# Antibody Fv variants against a coiled coil domain-containing protein

The target was a coiled coil domain-containing protein from Gammaproteobacteria.

Target sequence: MSKSRDQMVAAIKAQLDETNEMLDDLEKKASKASSDAQAKYEEQIAKLQKQSEEVQTKLTEMAKAGEESWRELLAEAEKMRDAFIHSINYFRSQL

Starting Fv, numbered sequentially along each chain: VH: EVQLQESGPGLVQPSQSLSITCTVSGFPLTLYQIHWVRQSPGKGLEWLGVISPTGLKYYNAAFISRLSISKDNSKSQVFFKMNSLQTNDTAIYFCVRDKRRGSEMTYWGQGTLVTVSA VL: DVLMTQTPLSLPVSLGDQASISCRSSQTLLEQLLITDEEWYLQKPGQSPKLLIYKISNRASGVPDRFSGSGSGTDFTLKISRVEAADLGVYYCFQRLWESSTFGGGTKLEIK

Predicted starting complex, target first:
Amino acid sequence: MSKSRDQMVAAIKAQLDETNEMLDDLEKKASKASSDAQAKYEEQIAKLQKQSEEVQTKLTEMAKAGEESWRELLAEAEKMRDAFIHSINYFRSQL
Amino acid sequence: EVQLQESGPGLVQPSQSLSITCTVSGFPLTLYQIHWVRQSPGKGLEWLGVISPTGLKYYNAAFISRLSISKDNSKSQVFFKMNSLQTNDTAIYFCVRDKRRGSEMTYWGQGTLVTVSA
Amino acid sequence: DVLMTQTPLSLPVSLGDQASISCRSSQTLLEQLLITDEEWYLQKPGQSPKLLIYKISNRASGVPDRFSGSGSGTDFTLKISRVEAADLGVYYCFQRLWESSTFGGGTKLEIK
């Protein structure tokens, strides 16, 4: 029964880890940009990092939640994950 | 170039509070995490807590009731306060820079020795 | 909170020996879901700790390939294939969770 919560947390965690690896790759690419572009890319990377932190914080809340409340947190976590993935893909298109 | 330097009181009496300031240079506090770690005689390293670039704070559960971390980004200073010190709190206290995503603690201050003695 | 149990506490070696240091985490199933990193540090006398291994098996910049990390689940190992004098000191494992982190108790690598 708590299997569903643990399974959903694990699934979102795996997606977060994969997306953070993409963020690492994008940071490496951005560091090779011209000095004119680096400040703008650093601002975008800071926003992406904040989104990553929000997903991780929500996962922690889900993992600690009781059986009755974790499903509401799941919807929020999935929305935050999707926004983070979308933001990564947008940033990648700009490199 | 990247530097962290702890400034603390040296000697503290039991039951008093400890305040340490970590002054950083060569990087902005808005882009890096700062961890606090101590090393006590006869014991190893103990992780105490962290403050994130955005100001989120996390503490070791054993210390959470008496520990507070804060910072002033414009002054490049991080503040460590711990209440109710006892003799077993005698240690070298470090501030440590970590990457924004918290995967590598590569720059450490030299540490400041705090002795708790009557 | 997670407890990191590190063995041995003291590891006497001769130069050129292989050394192996173990670390075991007491993490719950919930904590396993929240792990973000596993790391190893070396502290030489009079120095601040230095990062050797991050993400279980990746060597930090400048760390020779005679250091290798491995592990999974709750069990982690650092191996040194040929100990040199520069490797002597105290080794610590370190586990990161999202909201907390923990060092192991340390292993002193020293000459017999």

All structures and binding effects described here, however plausible, were computed rather than measured.

## Variant 1

The edits H:L56->G, H:R101->Y and L:L34->I made essentially no difference to predicted binding. In the binder's heavy chain (H:), H:R101 had formed salt bridges with target residues D24 and E27 (unprefixed throughout). Tyrosine instead packed against N20, L23, D24 and Q49 and hydrogen-bonded to E27. H:K99 took over the salt bridges, perhaps compensating, although H:R100 lost its own to E27. H:G56 left E53 untouched, and in the light chain (L:), L:I34 rested on T60. The starting Fv remained the working design.

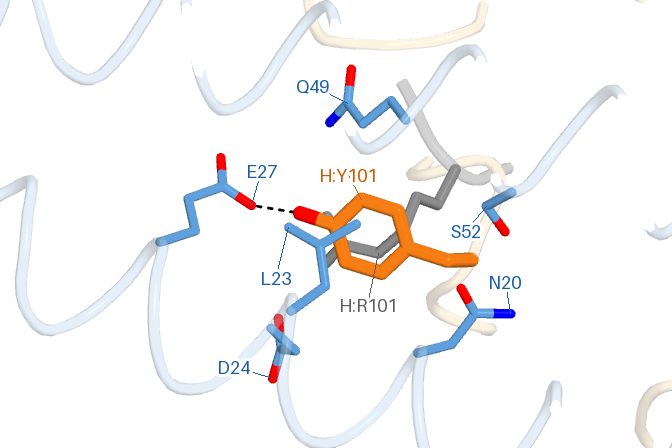
H:R101->Y near N20, L23, D24, E27 and Q49, with the old side chain gray, the new one orange and target residues blue. Only one of the repeated predictions is pictured each time, with dashes for its possible hydrogen bonds; a bond that most other predictions lack is treated as absent in the text.

## Variant 2

This binder carried H:T54->R, H:R101->M and L:W98->L, and was predicted to underperform the working design. No reliable pose emerged, so the new contacts were unknown. Methionine could not reproduce the charge pairing of H:R101, and leucine offered less surface than the L:W98 ring that had covered E53 and Q56. The edits were dropped.

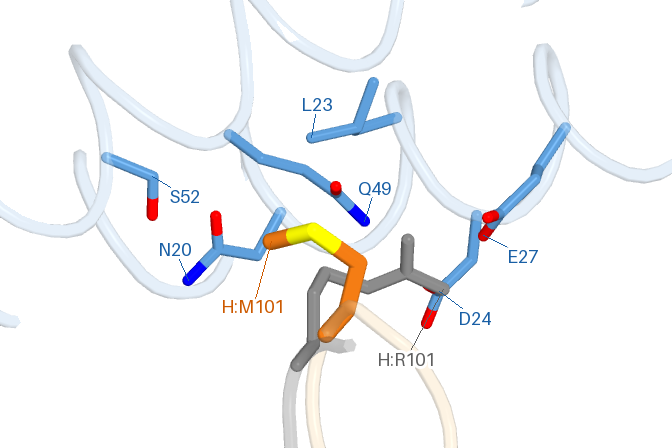
H:R101->M with N20, L23, D24, E27 and Q49.

## Variant 3

With H:R101->V, L:L34->V and L:E99->K in place, predicted binding was worse than for the working design, and the set was discarded. The complex again could not be modelled confidently. L:E99 had formed a salt bridge with K64, so a lysine there may have turned attraction into repulsion. The valines removed the charge of H:R101 and shortened the loosely contacting L:L34.

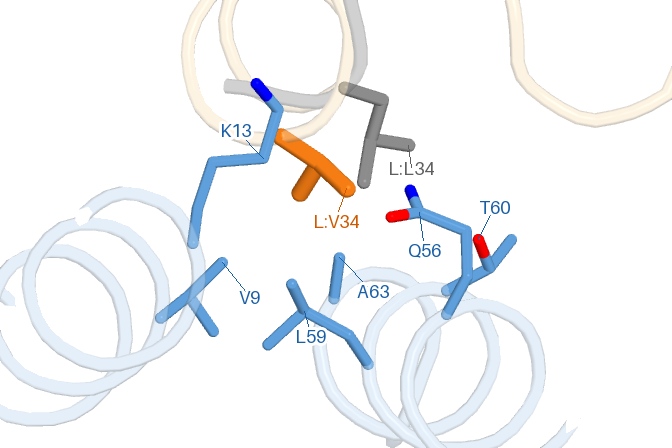
L:L34->V with V9, K13, Q56, L59, T60 and A63.

## Variant 4

H:L31->Y and H:R101->T were predicted to improve binding. In CDR-H1, leucine had packed against E42, whereas the broader tyrosine also reached E27 and I45. In CDR-H3, H:T101 gave up the arginine's salt bridges and lay against N20. Elsewhere, H:T54 gained a backbone hydrogen bond to E53, and L:K55 paired with E21. Wider packing may have contributed, but neither edit was tested alone. This became the working design.

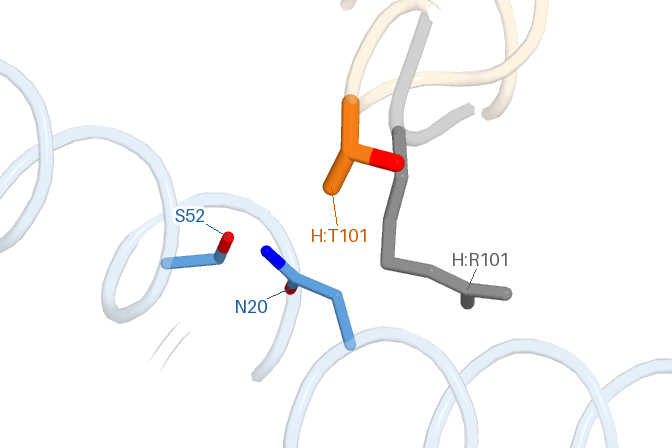
H:R101->T near N20 and S52, with the old binder laid onto the new pose.

## Variant 5

A binder with H:Y31->H, H:T54->A and L:L33->I was expected to bind less well than the working design and was not kept. Histidine retained E42 and I45 but exchanged E27 for A46. Alanine preserved the backbone bond to E53 but lost the threonine's additional hydrogen bond and its packing on K50. These losses plausibly outweighed the contact that L:I33 added with A10.

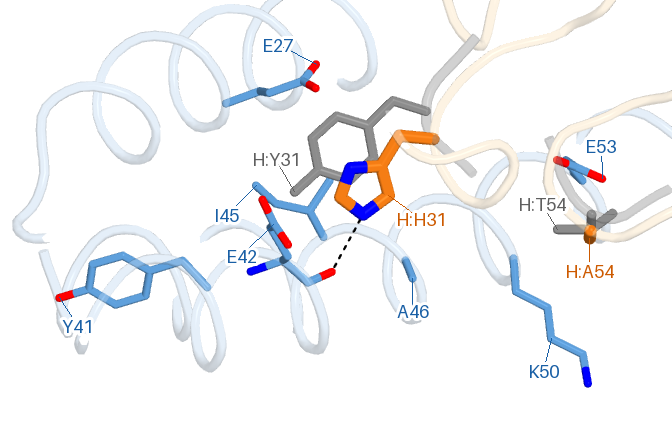
H:Y31->H and H:T54->A with E27, E42, I45, A46, K50 and E53.

## Variant 6

With H:G102->R, L:L30->I, L:L33->I and L:E99->D, the target was engaged better in the prediction. H:R102 formed a salt bridge with D24, where glycine had made no stable contact. In CDR-L1, L:I30 left K64 for R5, D6 and A63, while L:I33 added A10 to its packing on D6 and V9. The shorter L:D99 lost T60 but still paired with K64, and the L:K55 bridge to E21 disappeared. Added charge pairing and aliphatic packing may both have helped. All four edits entered the working design.

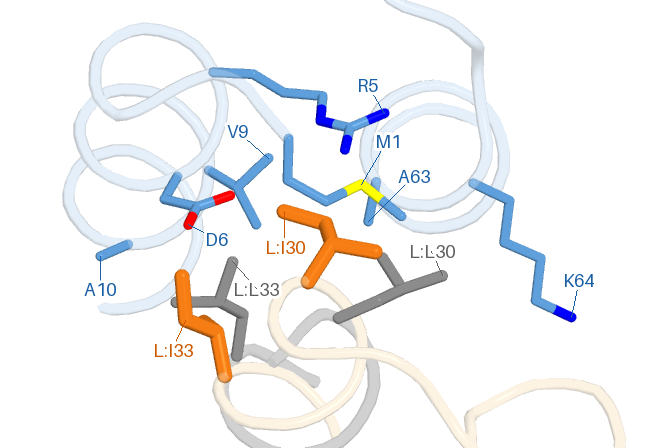
L:L30->I and L:L33->I with R5, D6, V9, A10, A63 and K64.

## Variant 7

H:Y31->R, H:S52->A, H:T101->Y and L:I30->A left computed binding about the same, and the working design stood. H:R31 packed on E27 and I45 as tyrosine had, and H:Y101 kept the contact with N20. The alanines removed the H:S52 hydrogen bond to E53 and most of the L:I30 packing. A new salt bridge from L:E31 to R5 may have offset those losses.

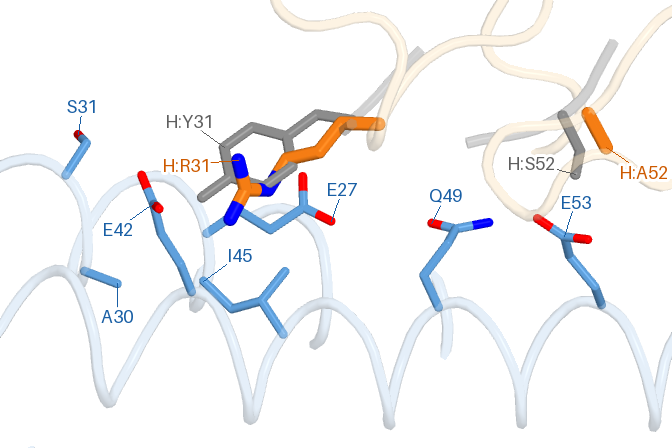
H:Y31->R and H:S52->A with E27, E42, I45, Q49 and E53.

## Variant 8

This binder carried H:S52->E, H:L56->I and L:L34->M, and was predicted to fall far short of the working design. Glutamate replaced a hydrogen bond to E53 with a nearby like charge, a likely source of repulsion. H:I56 only grazed E53, which leucine had packed against, and L:M34 merely brushed V9, K13, L59 and T60. L:W98 also lost its hydrogen bond to T57. Nothing was carried forward.

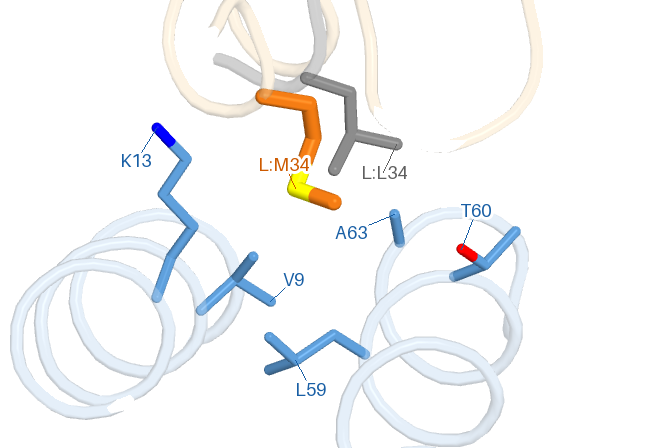
L:L34->M with V9, K13, L59, T60 and A63.

## Variant 9

With H:Y31->W, H:S52->G, L:D37->L and L:W98->I in place, modelled binding weakened, and the edits were dropped. H:W31 gained E42 and a backbone bond to Q49 but left E27. H:G52 lacked the hydroxyl that had bonded to E53, and L:L37 lost a marginal contact with K13. In CDR-L3, tryptophan had spanned E53, Q56, T57 and T60, whereas isoleucine packed only on K13 and Q56 and could not hydrogen-bond to T57. H:K99 also lost its bridge to D24.

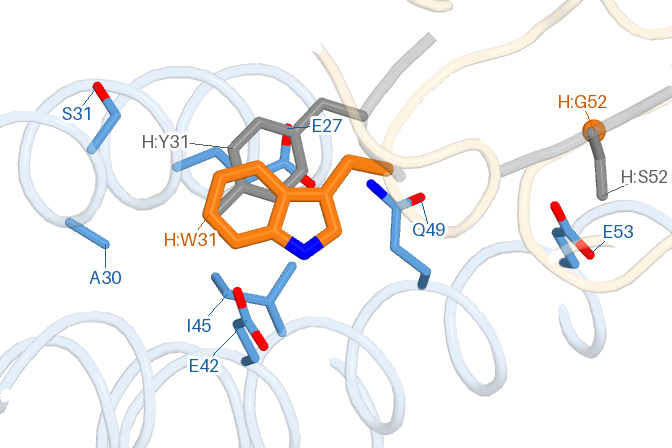
H:Y31->W and H:S52->G with E27, E42, I45, Q49 and E53.

## Variant 10

H:T30->S, H:Y32->F and H:S52->T were expected to strengthen binding. H:S30 kept the backbone hydrogen bond to Q49, H:T52 kept the hydrogen bond to E53, and neither aromatic residue at H:32 touched the target steadily. L:W98 lost its packing on T60. The contacts therefore did not explain the gain. These conservative edits were adopted into the working design.

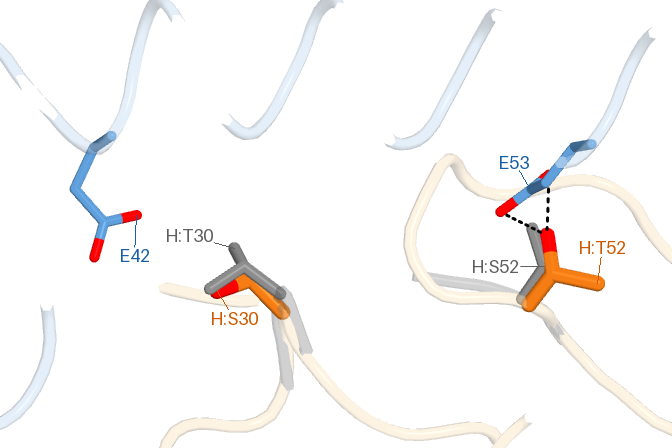
H:T30->S and H:S52->T with E42 and E53.

## Variant 11

A binder with H:S30->N, H:Y31->N, L:I30->T and L:I35->F was expected to bind far less well than the working design and was set aside. H:N30 lost the backbone bond to Q49, and H:N31 retained E27 but not I45. L:I30 had packed on R5, D6, V9 and A63, whereas the more polar threonine only skimmed D6. L:F35 lost T60. Both chains thus surrendered nonpolar packing, a plausible cause of the decline.

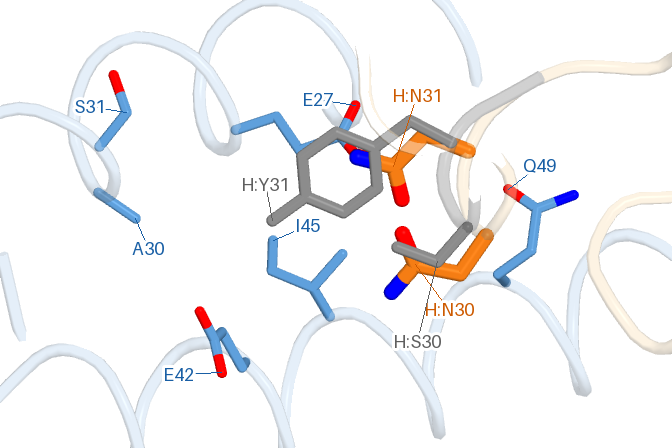
H:Y31->N and H:S30->N with E27, E42, I45 and Q49.

## Variant 12

With H:S30->T, H:Y31->H, H:L56->W and L:I35->A, the target was engaged less well in the prediction, so the working design stayed. Histidine hydrogen-bonded to E42 but lost I45, and H:T30 no longer bonded to Q49. Despite its size, H:W56 made only slight contact with E53, while L:A35 lost the packing on T60. The new polar bond apparently could not make up for the looser fit.

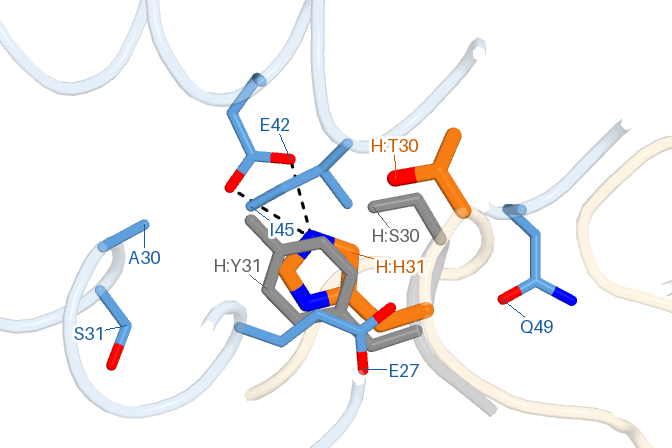
H:Y31->H and H:S30->T with E27, E42, I45 and Q49.

## Variant 13

H:Y31->D, H:L56->I, L:L34->G and L:D99->N were predicted to impair binding severely, and none was kept. No dependable pose was obtained. Aspartate put a negative charge at a position that had faced the acidic E27. Glycine removed the side chain lying on V9 and A10, and asparagine removed the charge paired with K64. Any of these, or the altered branching at H:56, could have contributed.

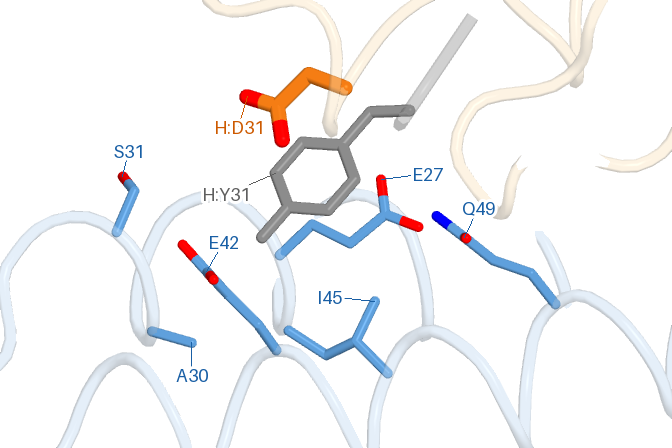
H:Y31->D with E27, E42, I45 and Q49.

## Variant 14

This binder carried H:P53->L, H:L56->P, H:Y58->W and L:D99->F, and was predicted to underperform the working design by a wide margin. H:L53 gained packing on Q49 and E53 and a backbone bond to E53, but H:P56 retained little contact with that glutamate. H:W58 lost the tyrosine's hydrogen bond to T57, and L:F99 traded the K64 salt bridge for packing on T60. CDR-H1 also lost contacts with Q49 and E27, possibly because moving the proline reshaped the adjacent CDR-H2. The set was discarded.

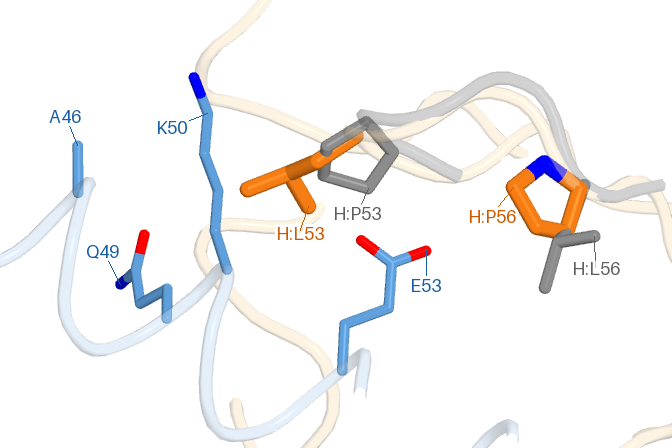
H:P53->L and H:L56->P with A46, Q49, K50 and E53, the old binder laid onto the new pose.

## Variant 15

With H:Y31->W, H:T101->S and L:I35->Y in place, computed binding fell below that of the working design, which was retained. H:W31 added E42 to the tyrosine's contacts. H:S101 still hydrogen-bonded to D24 but lost the threonine's packing on N20 and D24, and L:Y35 replaced packing on T60 with a hydrogen bond. H:R102 gained a bridge to E27, yet H:S30 and H:T54 lost Q49, and H:L56 lost E53. That loosening may have outweighed the gains.

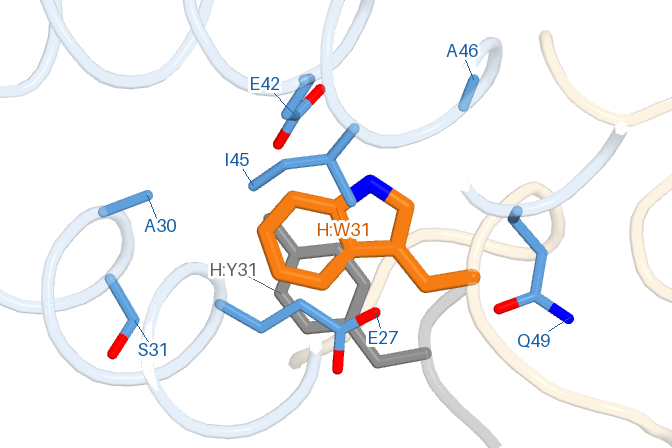
H:Y31->W with E27, E42, I45, A46 and Q49.

## Variant 16

H:Y31->R, H:L56->A and L:I35->P weakened modelled binding and were not adopted. Arginine preserved the packing on E27 and I45 and added a hydrogen bond to the E42 backbone. However, H:A56 scarcely reached E53, L:P35 lost T60, and H:S30 lost its bond to Q49. Since H:R31 had been tolerated in variant 7, the other edits were plausible causes, though the backgrounds differed.

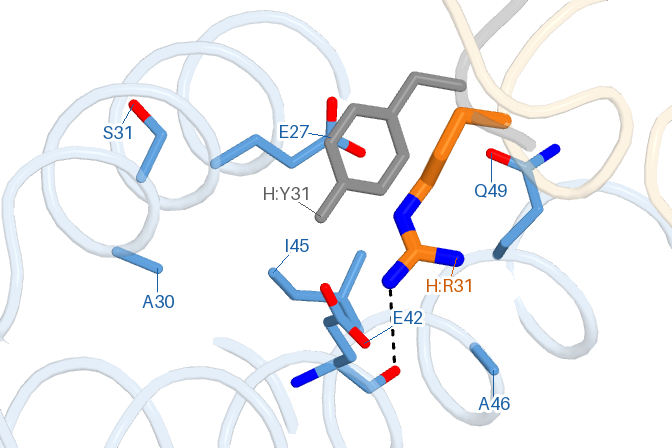
H:Y31->R with E27, E42, I45, A46 and Q49.

## Variant 17

A binder with H:S30->N, H:P53->H and L:W98->T was expected to bind much less well than the working design and was dropped. H:N30 lost Q49, while H:H53 packed on it and hydrogen-bonded to the A46 backbone. L:T98 packed on and bonded to Q56 but gave up the tryptophan's contacts with E53 and T57. The pose shifted and H:T54 lost its backbone bond to E53, suggesting that the new bonds came at the expense of the overall fit.

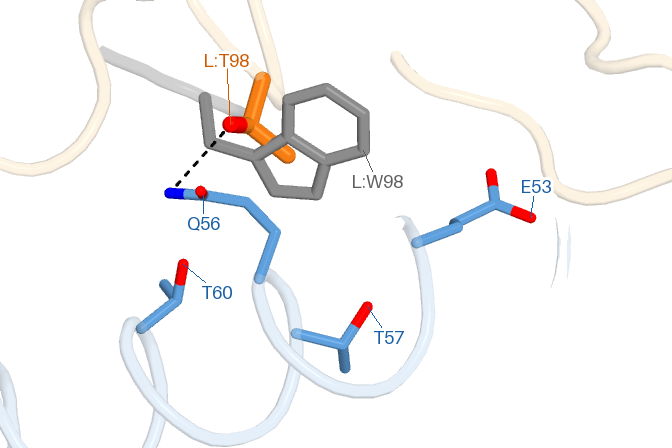
L:W98->T with E53, Q56, T57 and T60.

## Variant 18

With H:S30->T and H:T54->V, predicted binding was weaker, and the working design was unchanged. H:T30 kept the backbone bond to Q49. Valine, close to threonine in shape, preserved the packing on Q49, K50 and E53 and the backbone bond, but had no hydroxyl for the further hydrogen bond to E53. That loss offered a plausible explanation, although H:L56 also left E53, and H:R102 came near the like-charged K28 while pairing with D24.

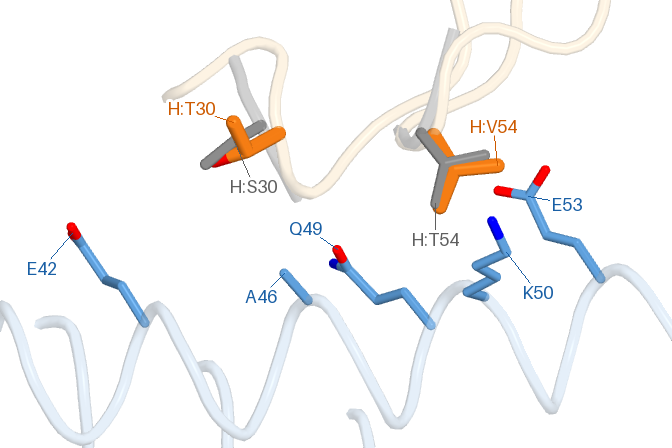
H:T54->V and H:S30->T with E42, A46, Q49, K50 and E53.

## Final design and target preferences

The best design was variant 10, which included the edits from variants 4 and 6. It was predicted to bind far better than the starting Fv, with a confidently modelled interface.

Final sequence: VH: EVQLQESGPGLVQPSQSLSITCTVSGFPLSYFQIHWVRQSPGKGLEWLGVITPTGLKYYNAAFISRLSISKDNSKSQVFFKMNSLQTNDTAIYFCVRDKRTRSEMTYWGQGTLVTVSA VL: DVLMTQTPLSLPVSLGDQASISCRSSQTLIEQILITDEEWYLQKPGQSPKLLIYKISNRASGVPDRFSGSGSGTDFTLKISRVEAADLGVYYCFQRLWDSSTFGGGTKLEIK

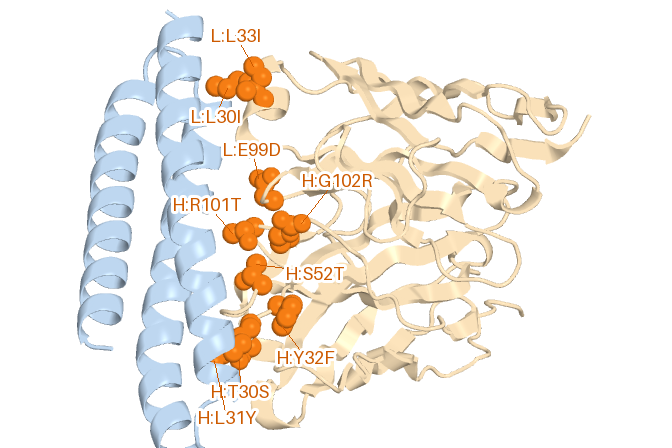
The whole final complex, with the target pale blue, the binder pale orange and side chains that differ from the start as orange spheres.

The predictions favored positive and hydroxyl-bearing side chains against the acidic faces of the target's helices, though edits were always grouped and individual roles remained inferences. H:K99 and H:R100 paired with D24 and E27, while H:T101 packed on N20 and hydrogen-bonded to D24. Tyrosine at H:31 covered E27 and I45, and the backbone of H:S30 bonded to Q49. Around E53, the preferred residues were the small hydroxyl donors H:T52 and H:T54, alongside H:L56. Every variant replacing H:T54 fared worse in the predictions, whereas H:A52 and H:G56 were each tolerated in one combination.

Further along that helix, H:Y58 and L:W98 hydrogen-bonded to T57, with the tryptophan ring also covering E53 and Q56. An acidic residue at L:99 suited K64. The aliphatic L:I30, L:L34 and L:I35 supplied packing around V9, A10, T60 and A63.

The predictions argued against acidic side chains at H:31 or H:52, asparagine at H:30, smaller residues at L:98, loss of the negative charge at L:99, and replacement of H:P53 or L:I35. New hydrogen bonds were generally not expected to pay off when they displaced established packing.